User: The target is a HicB family antitoxin from a type II toxin-antitoxin system of a Solirubrobacterales bacterium, and the binder is a nanobody. Where does it sit?

Target sequence: MTEYAVVLEQSDDGSWWAYAPDIPGVISGAGTPEEAKSRFHGALDLYREELAKTGHELPPSRTRSAVVSV

Starting nanobody: QVQLQESGGGLVQAGGSLTLSCAVSGLTFSDYNYGWFRQAPGKEREFVAAINRVLGLTYYTDSVKGRFTISRDNAKNTVFLQMNSLKPEDTAVYYCAAWGRVYDRSIGRRRVRNYWGQGTQVTVSS

Folding the sequences together gives this model.
């Protein structure tokens, strides 16, 4: 099981978008960050399946995230 | 100015087919992901299909897989949704969407940008 860091980013219209820095081209959106993350997970599974049809794998996971208080 | 203009909606009998089109202007067409979302009365907007800019791979929500096909024509800056074997449950307003991470000079970094069309009504009668 490979884990990827996921960024949850709010757009100007208030919608939420999920993407992984290590997985270019897969971005999912929803009205809440929780739903956007859930939809991203589903999209990533489908992307992995499509890549596998041509003998490709997801890129390596090379990103962690951290939170600091200011 | 960015514009996404949907067309092709209408009334169709169950089992029928429709093709939705989305004409895109004001964007570098190849820099974005495109997709279709739909919203039925009293429900939240839900994802239907997407075509990503990297590799042109396509994704579908489970309820439409095998029945709907998203595609794009880079020469015409147009996104399509071919809808076959339509069911009454597919009745909704269908929205074209574009999204991507783009450089924003005003904040000096990349951020998500998304755009929506105005929607086109699809009604599937039993």
């Amino acid at each position: 099981m490979t884990e990827y860091a996921v960024v949850l980013e709010q757009s100007d219209d208030g919608s939420w978008w999920a993407y992984a820095p290590d997985i270019p081209g897969v971005i999912s959106g929803a009205g809440t960050p929780e739903e956007a993350k859930s939809r991203f997970h589903g999209a990533l599974d489908l992307y992995r399946e499509e890549l596998a049809k041509t003998g490709h794998e997801l890129p390596p996971s090379r990103t962690r995230s951290a939170v600091v208080s200011v | 100015q960015v514009q996404l203009q949907e067309s092709g909606g209408g009334l169709v009998q169950a089992g029928g087919s429709l093709t939705l089109s989305c004409a895109v202007s004001g964007l570098t067409f190849s820099d974005y992901n495109y997709g279709w979302f739909r919203q039925a009365p009293g429900k939240e907007r839900e994802f239907v299909a997407a075509i990503n800019r990297v590799l042109g791979l396509t994704y579908y929500t489970d309820s439409v897989k095998g029945r709907f096909t998203i595609s794009r024509d880079n020469a015409k800056n147009t996104v399509f949704l071919q809808m076959n074997s339509l069911k009454p449950e597919d009745t909704a307003v269908y929205y074209c969407a574009a999204w991507g991470r783009v450089y924003d000079r005003s904040i000096g970094r990349r951020r998500v940008r998304n755009y929506w069309g105005q929607g086109t009504q699809v009604t599937v009668s039993s």

Advisor: The nanobody's CDR3 loop lies over the target's Trp17, Tyr19 and Ile27 and reaches an acidic edge formed by Glu9, Asp12 and Asp13. CDR2 faces the target's Gly25 loop and a helix carrying Leu46 and Tyr47. Numbering runs sequentially along each chain, without an antibody scheme. All structures and effects on binding here are computed, not measured.

User: What happens with the binder mutation Asn114 to Pro?

Advisor: Asn114, in CDR3, hydrogen-bonds to the target's Ser11 and Asp13 and rests against Trp17. The modelled interface deteriorates. Proline keeps the Trp17 contact but loses the hydrogen bonds, which probably explains the decline, although the pose also shifts and rearranges contacts elsewhere. The starting design remains the current lead.

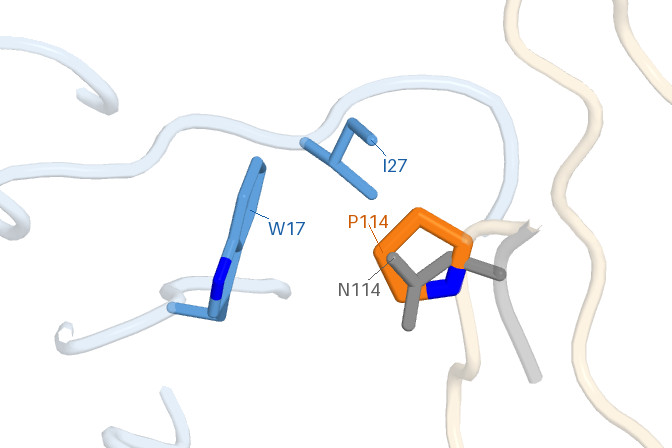
Binder Asn114 to Pro near target Trp17 and Ile27, with the old binder laid onto the new pose, the old side chain gray, the new one orange and target residues blue. Here and below, any dashes link polar atoms that lie close in one sampled model; the text goes by what most predictions agree on, which may be fewer bonds.

User: What about Arg111 to Ala?

Advisor: This CDR3 arginine forms a salt bridge with the target's Asp12. The predicted effect is negative. Alanine only grazes target Glu9, and losing a positive charge beside the acidic edge is the likely cost.

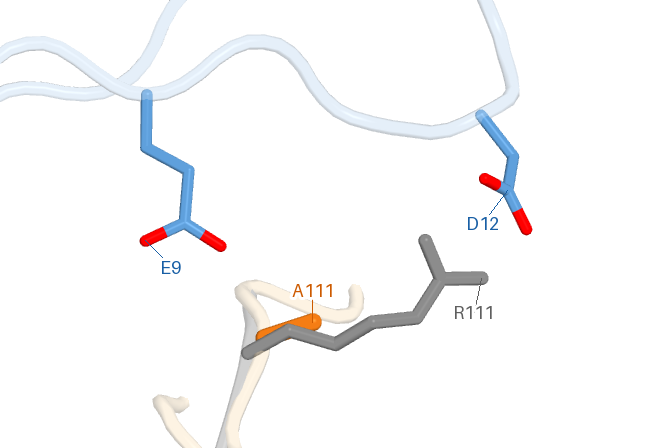
Binder Arg111 to Ala, with target Glu9 and Asp12.

User: And Val54 to Ile together with Leu57 to Phe?

Advisor: Both are in CDR2, where Val54 touches target Gly25 and Leu57 lies against target Tyr47 and Glu50. Predicted binding is essentially unchanged. Those contacts persist, Phe57 also reaches target Leu46, and binder Asn52 gains a hydrogen bond to the backbone of target Gly25. The larger hydrophobic pair seems tolerated, but the added contacts bring no advantage and neither mutation is kept.

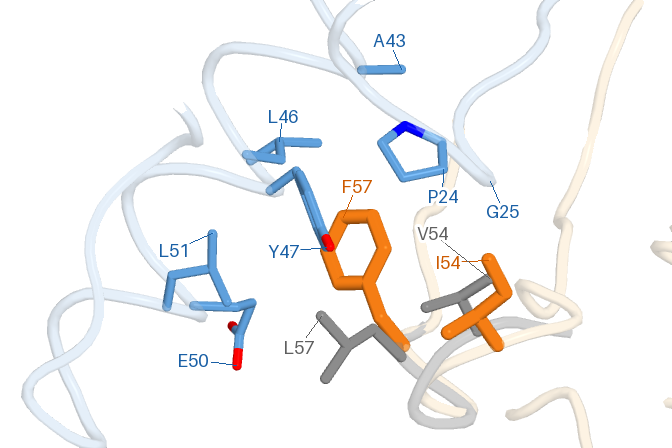
Binder Val54 to Ile and Leu57 to Phe, with target Gly25, Leu46, Tyr47 and Glu50.

User: How does Asn33 to Arg fare?

Advisor: Asn33, in CDR1, just brushes the target's Gly25 and Ile27. The variant is far less likely to bind, by the model. No reliable pose emerges, perhaps because a long, charged side chain cannot fit beside this nonpolar loop.

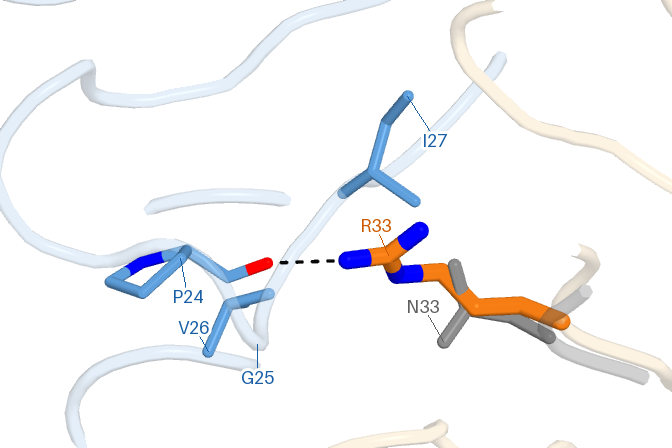
Binder Asn33 to Arg, with target Pro24 through Ile27.

User: What about Val54 to Ile with Arg111 to Gln?

Advisor: Val54 meets target Gly25, while Arg111 pairs with target Asp12. The combination is predicted to destabilize the complex greatly, and the nanobody cannot be placed with confidence. Neutral glutamine cannot form the salt bridge, a plausible cause, but neither mutation is isolated here.

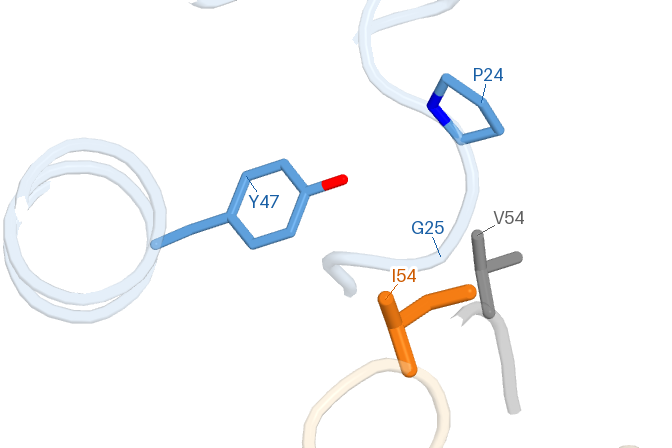
Binder Val54 to Ile, with target Pro24, Gly25 and Tyr47.

User: And Arg101 to Tyr?

Advisor: Arg101, in CDR3, lies against the target's Tyr19 and Ile27. This is a much poorer predicted binder, with no dependable pose. Arginine's long, flexible chain may fit that surface in a way a rigid ring cannot.

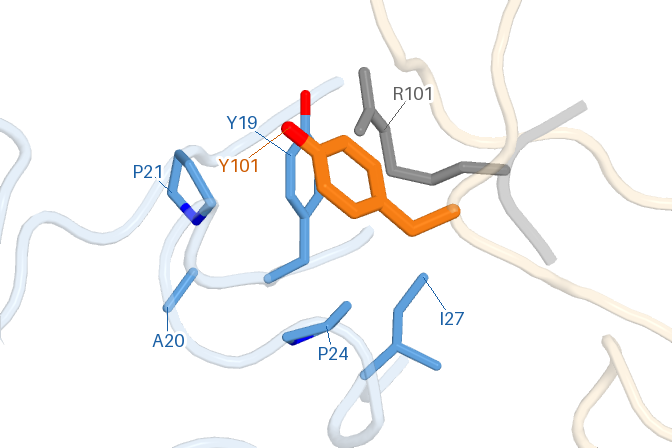
Binder Arg101 to Tyr, with target Tyr19, Pro24 and Ile27.

User: What do Val54 to Asn and Gly100 to Leu do together?

Advisor: Val54 contacts target Gly25, and Gly100, in CDR3, lightly touches target Ile27. The modelled interface deteriorates sharply, leaving the pose uncertain. Added polarity at 54, added bulk at 100, or both could be responsible.

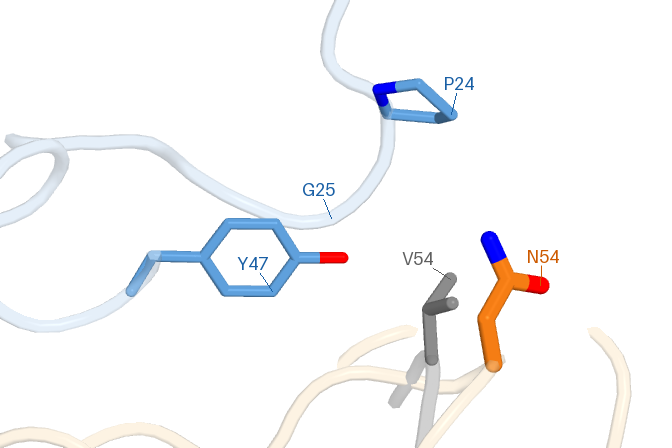
Binder Val54 to Asn, with target Pro24, Gly25 and Tyr47.

User: How about Tyr59 to Met with Val112 to Asn?

Advisor: Tyr59, in CDR2, rests on target Leu46. Val112, in CDR3, sits against target Glu9, Trp17 and Tyr19, and its backbone hydrogen-bonds to that glutamate. The predicted effect is strongly negative. There is no trustworthy pose to inspect, but losing an aromatic ring and making a hydrophobic contact polar could each weaken packing.

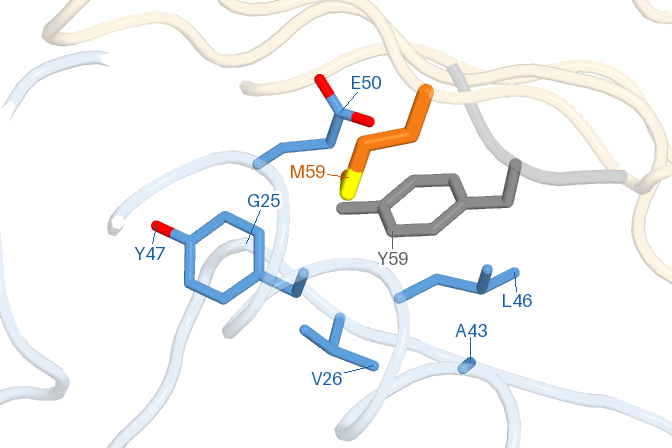
Binder Tyr59 to Met, with target Ala43, Leu46 and Tyr47.

User: And Tyr59 to Phe with Arg111 to Met?

Advisor: The original residues contact the target's Leu46 and Asp12, respectively. By the model, this variant is much less likely to bind, and its placement is unresolved. It loses both a hydroxyl and a charge, so it cannot show whether the hydroxyl alone matters.

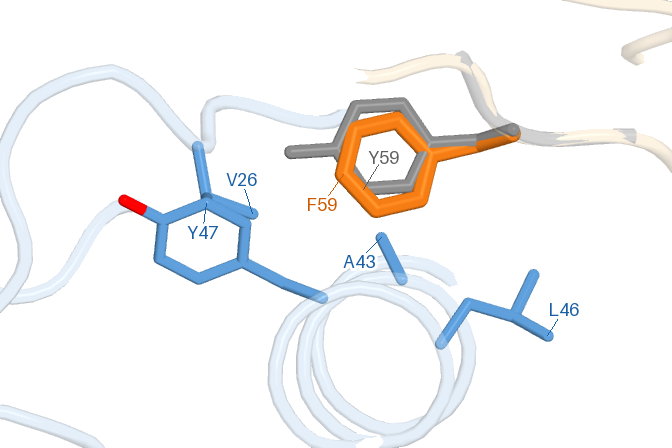
Binder Tyr59 to Phe, laid onto the earlier design's pose, with target Val26, Ala43, Leu46 and Tyr47.

User: What about Val54 to Thr with Thr58 to Ser?

Advisor: Val54 touches target Gly25, whereas Thr58, also in CDR2, has no consistent partner. The result is a far poorer predicted binder without a convincing pose. A hydroxyl at the nonpolar position 54 may be unfavorable, though this pair cannot separate the two mutations.

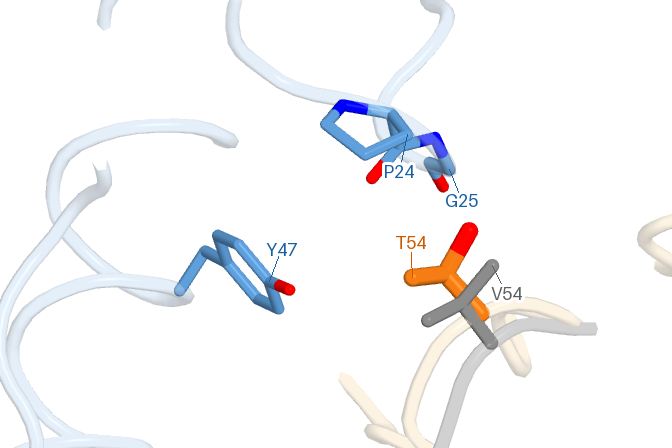
Binder Val54 to Thr, laid onto the earlier design's pose, with target Pro24, Gly25 and Tyr47.

User: And Trp99 to Asn?

Advisor: Trp99, in CDR3, presses against the target's Trp17 and Ile27 and hydrogen-bonds to the backbone of that isoleucine. The mutation is predicted to destabilize the complex severely, and no clear pose remains. Asparagine is probably too small and polar to replace the broad indole ring.

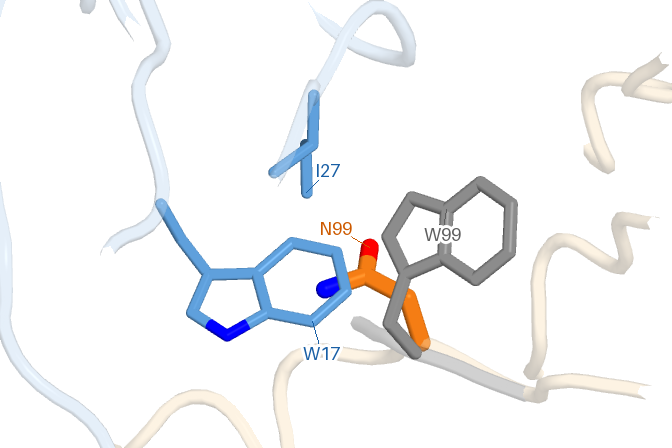
Binder Trp99 to Asn, laid onto the earlier design's pose, with target Trp17 and Ile27.

User: What happens with Thr58 to Lys and Gly100 to Ala?

Advisor: Thr58 has no lasting target contact, and Gly100 only skims target Ile27. The modelled interface improves, and this variant becomes the current lead, carrying both mutations forward. Lys58 just reaches target Leu46 and Ala100 still only skims Ile27, so the contacts do not explain the gain, and neither mutation can be credited alone.

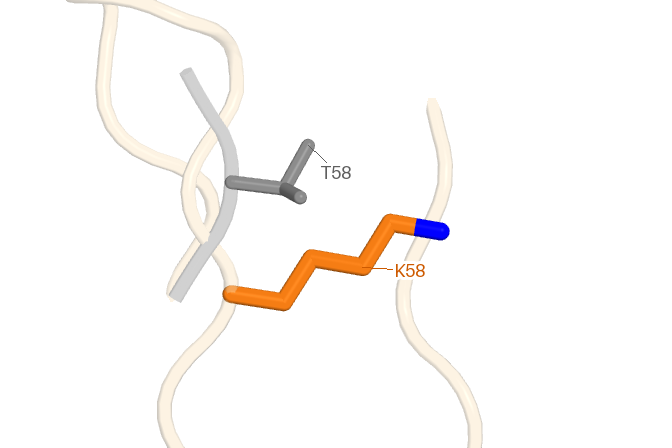
Binder Thr58 to Lys, with no target residue close enough to be drawn.

User: What does Val54 to Thr do by itself on this lead?

Advisor: Here Val54 touches both Gly25 and Tyr47 of the target. The predicted effect is strongly negative. Threonine loses Tyr47 and scarcely meets Gly25. Binder Arg101 also loses target Ile27, although binder Asn52 gains a hydrogen bond to the Gly25 backbone. Since threonine and valine are similar in size, polarity is the likely problem.

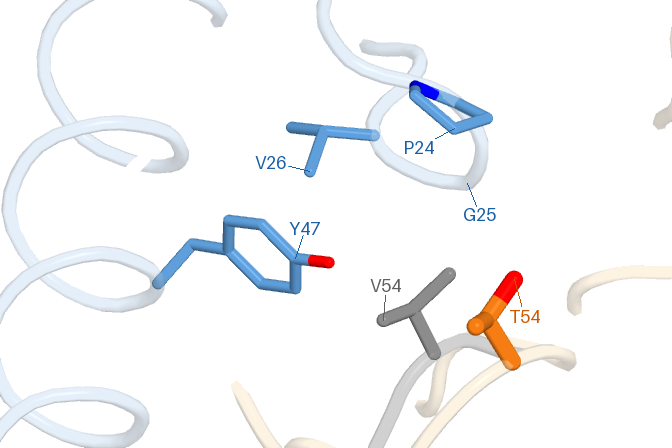
Binder Val54 to Thr, with target Pro24, Gly25, Val26 and Tyr47.

User: How about Asn52 to Tyr?

Advisor: Asn52, in CDR2, makes only glancing contact with the target's Gly25 and Val26. The variant is a better predicted binder and becomes the current lead. Tyr52 nestles against target Val26, Ile27 and Ala43, and hydrogen-bonds to Ser28 and the Ile27 backbone. Binder Leu55 also gains target Leu51, while binder Tyr59 gains target Arg39 and Gly42. The ring appears to fill unused space between loop and helix while bringing its hydroxyl to polar partners.

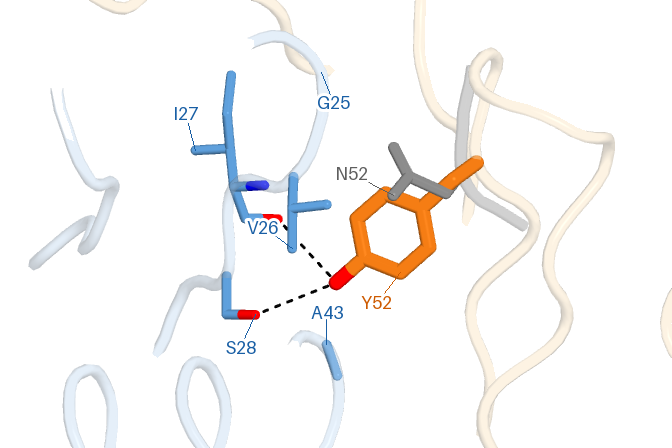
Binder Asn52 to Tyr, with target Val26, Ile27, Ser28 and Ala43.

User: And Leu55 to Val with Tyr59 to Lys?

Advisor: These CDR2 residues line the target helix, Leu55 against its Tyr47 and Leu51, and Tyr59 against its Arg39, Gly42, Ala43 and Leu46. The pair is predicted to destabilize the complex. Val55 has no stable contact, Lys59 loses target Arg39, and binder Tyr52 loses its packing and hydrogen bond with target Ile27. Valine may be too short, and lysine may be repelled by Arg39, but their effects cannot be separated.

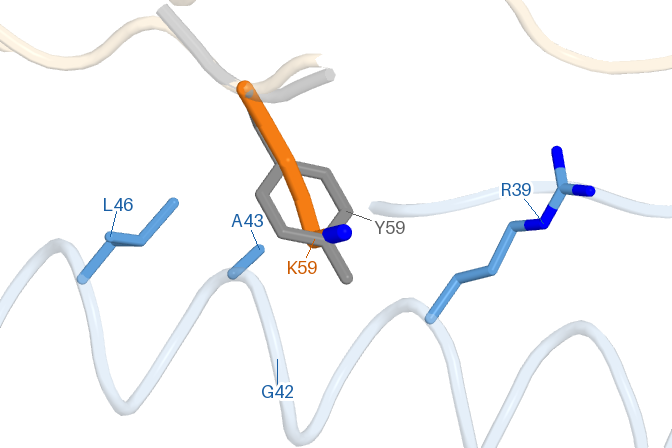
Binder Tyr59 to Lys, with target Arg39, Gly42, Ala43 and Leu46.

User: What about Val112 to Leu?

Advisor: Val112 fits against the target's Glu9, Trp17 and Tyr19. The variant is less likely to bind than the current lead, by the model. Leucine keeps the backbone hydrogen bond to Glu9 but packs only against Trp17, and binder Tyr59 loses target Arg39. Valine's compact shape seems to matter as well as its hydrophobicity.

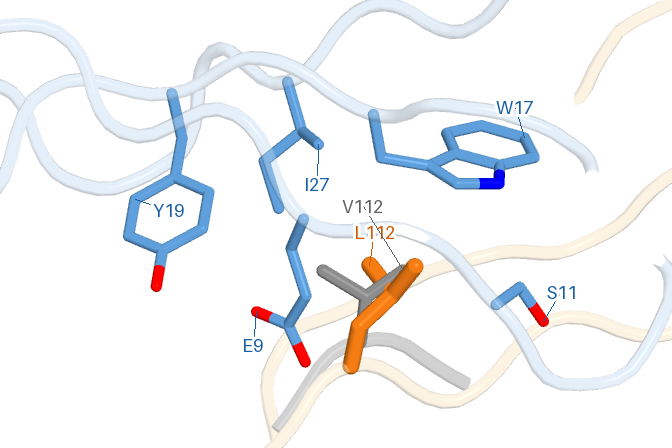
Binder Val112 to Leu, with target Glu9, Trp17 and Tyr19.

User: And Val54 to Leu with Asn114 to Met?

Advisor: Val54 touches target Gly25 and Tyr47, while Asn114 hydrogen-bonds to target Ser11 and Asp13 and leans on Trp17. The modelled interface deteriorates greatly. Leu54 keeps the same partners, but Met114 retains only Trp17. Binder Leu55 and Leu57 also lose target Leu51 and Leu46, respectively. Lost hydrogen bonds and disturbed helix packing may both contribute.

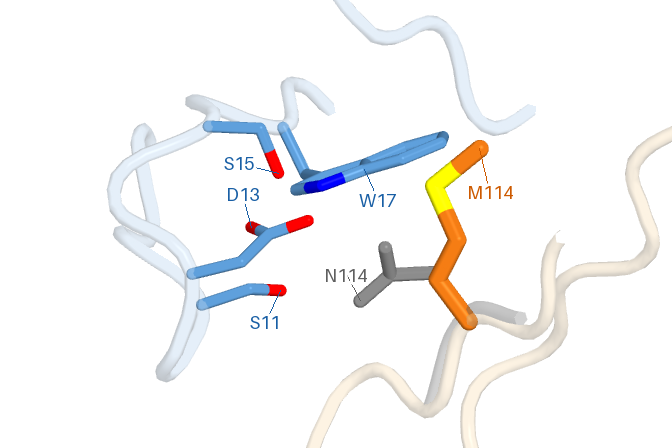
Binder Asn114 to Met, with target Ser11, Asp13, Ser15 and Trp17.

User: Which design comes out best overall?

Advisor: The one carrying Asn52 to Tyr, Thr58 to Lys and Gly100 to Ala. It is a far better predicted binder than the start, with a confidently modelled interface.

Final sequence: QVQLQESGGGLVQAGGSLTLSCAVSGLTFSDYNYGWFRQAPGKEREFVAAIYRVLGLKYYTDSVKGRFTISRDNAKNTVFLQMNSLKPEDTAVYYCAAWARVYDRSIGRRRVRNYWGQGTQVTVSS

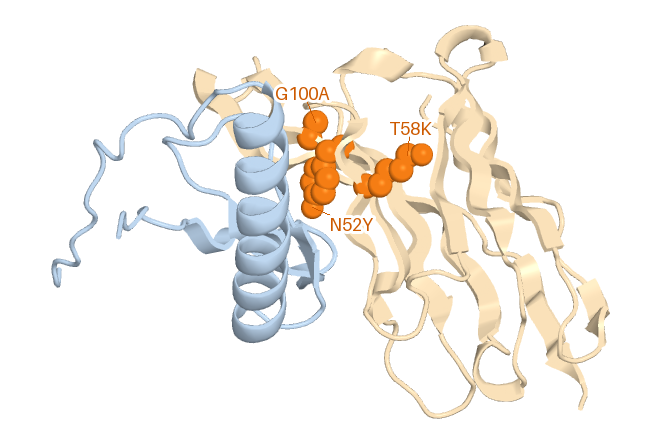
The whole final complex, with the target pale blue, the binder pale orange and the side chains that differ from the start as orange spheres.

User: What does this target want from a binder?

Advisor: The predictions favor aromatic side chains that both pack and hydrogen-bond around the target's Ile27, as binder Tyr52 and Trp99 do. Near target Trp17 and Tyr19, they prefer arginine to tyrosine at binder position 101 and valine to leucine at 112. Along the acidic edge they favor polar partners: binder Arg111 for target Asp12, and binder Asn114 for target Ser11 and Asp13.

Toward the helix, they favor a nonpolar residue at binder position 54, alongside the hydrophobic surface of Leu55, Leu57 and Tyr59, though those three are only changed in paired mutations. Binder Lys58 and Ala100 are favored together, for unclear reasons. Framework residues Phe47 and Trp116 contact target Arg39 and Asp13, respectively, but their importance is untested.

The predictions argue against arginine at binder position 33, polarity at 54, a small polar replacement at 99, and removing the charge at 111 or the hydrogen bonds at 114.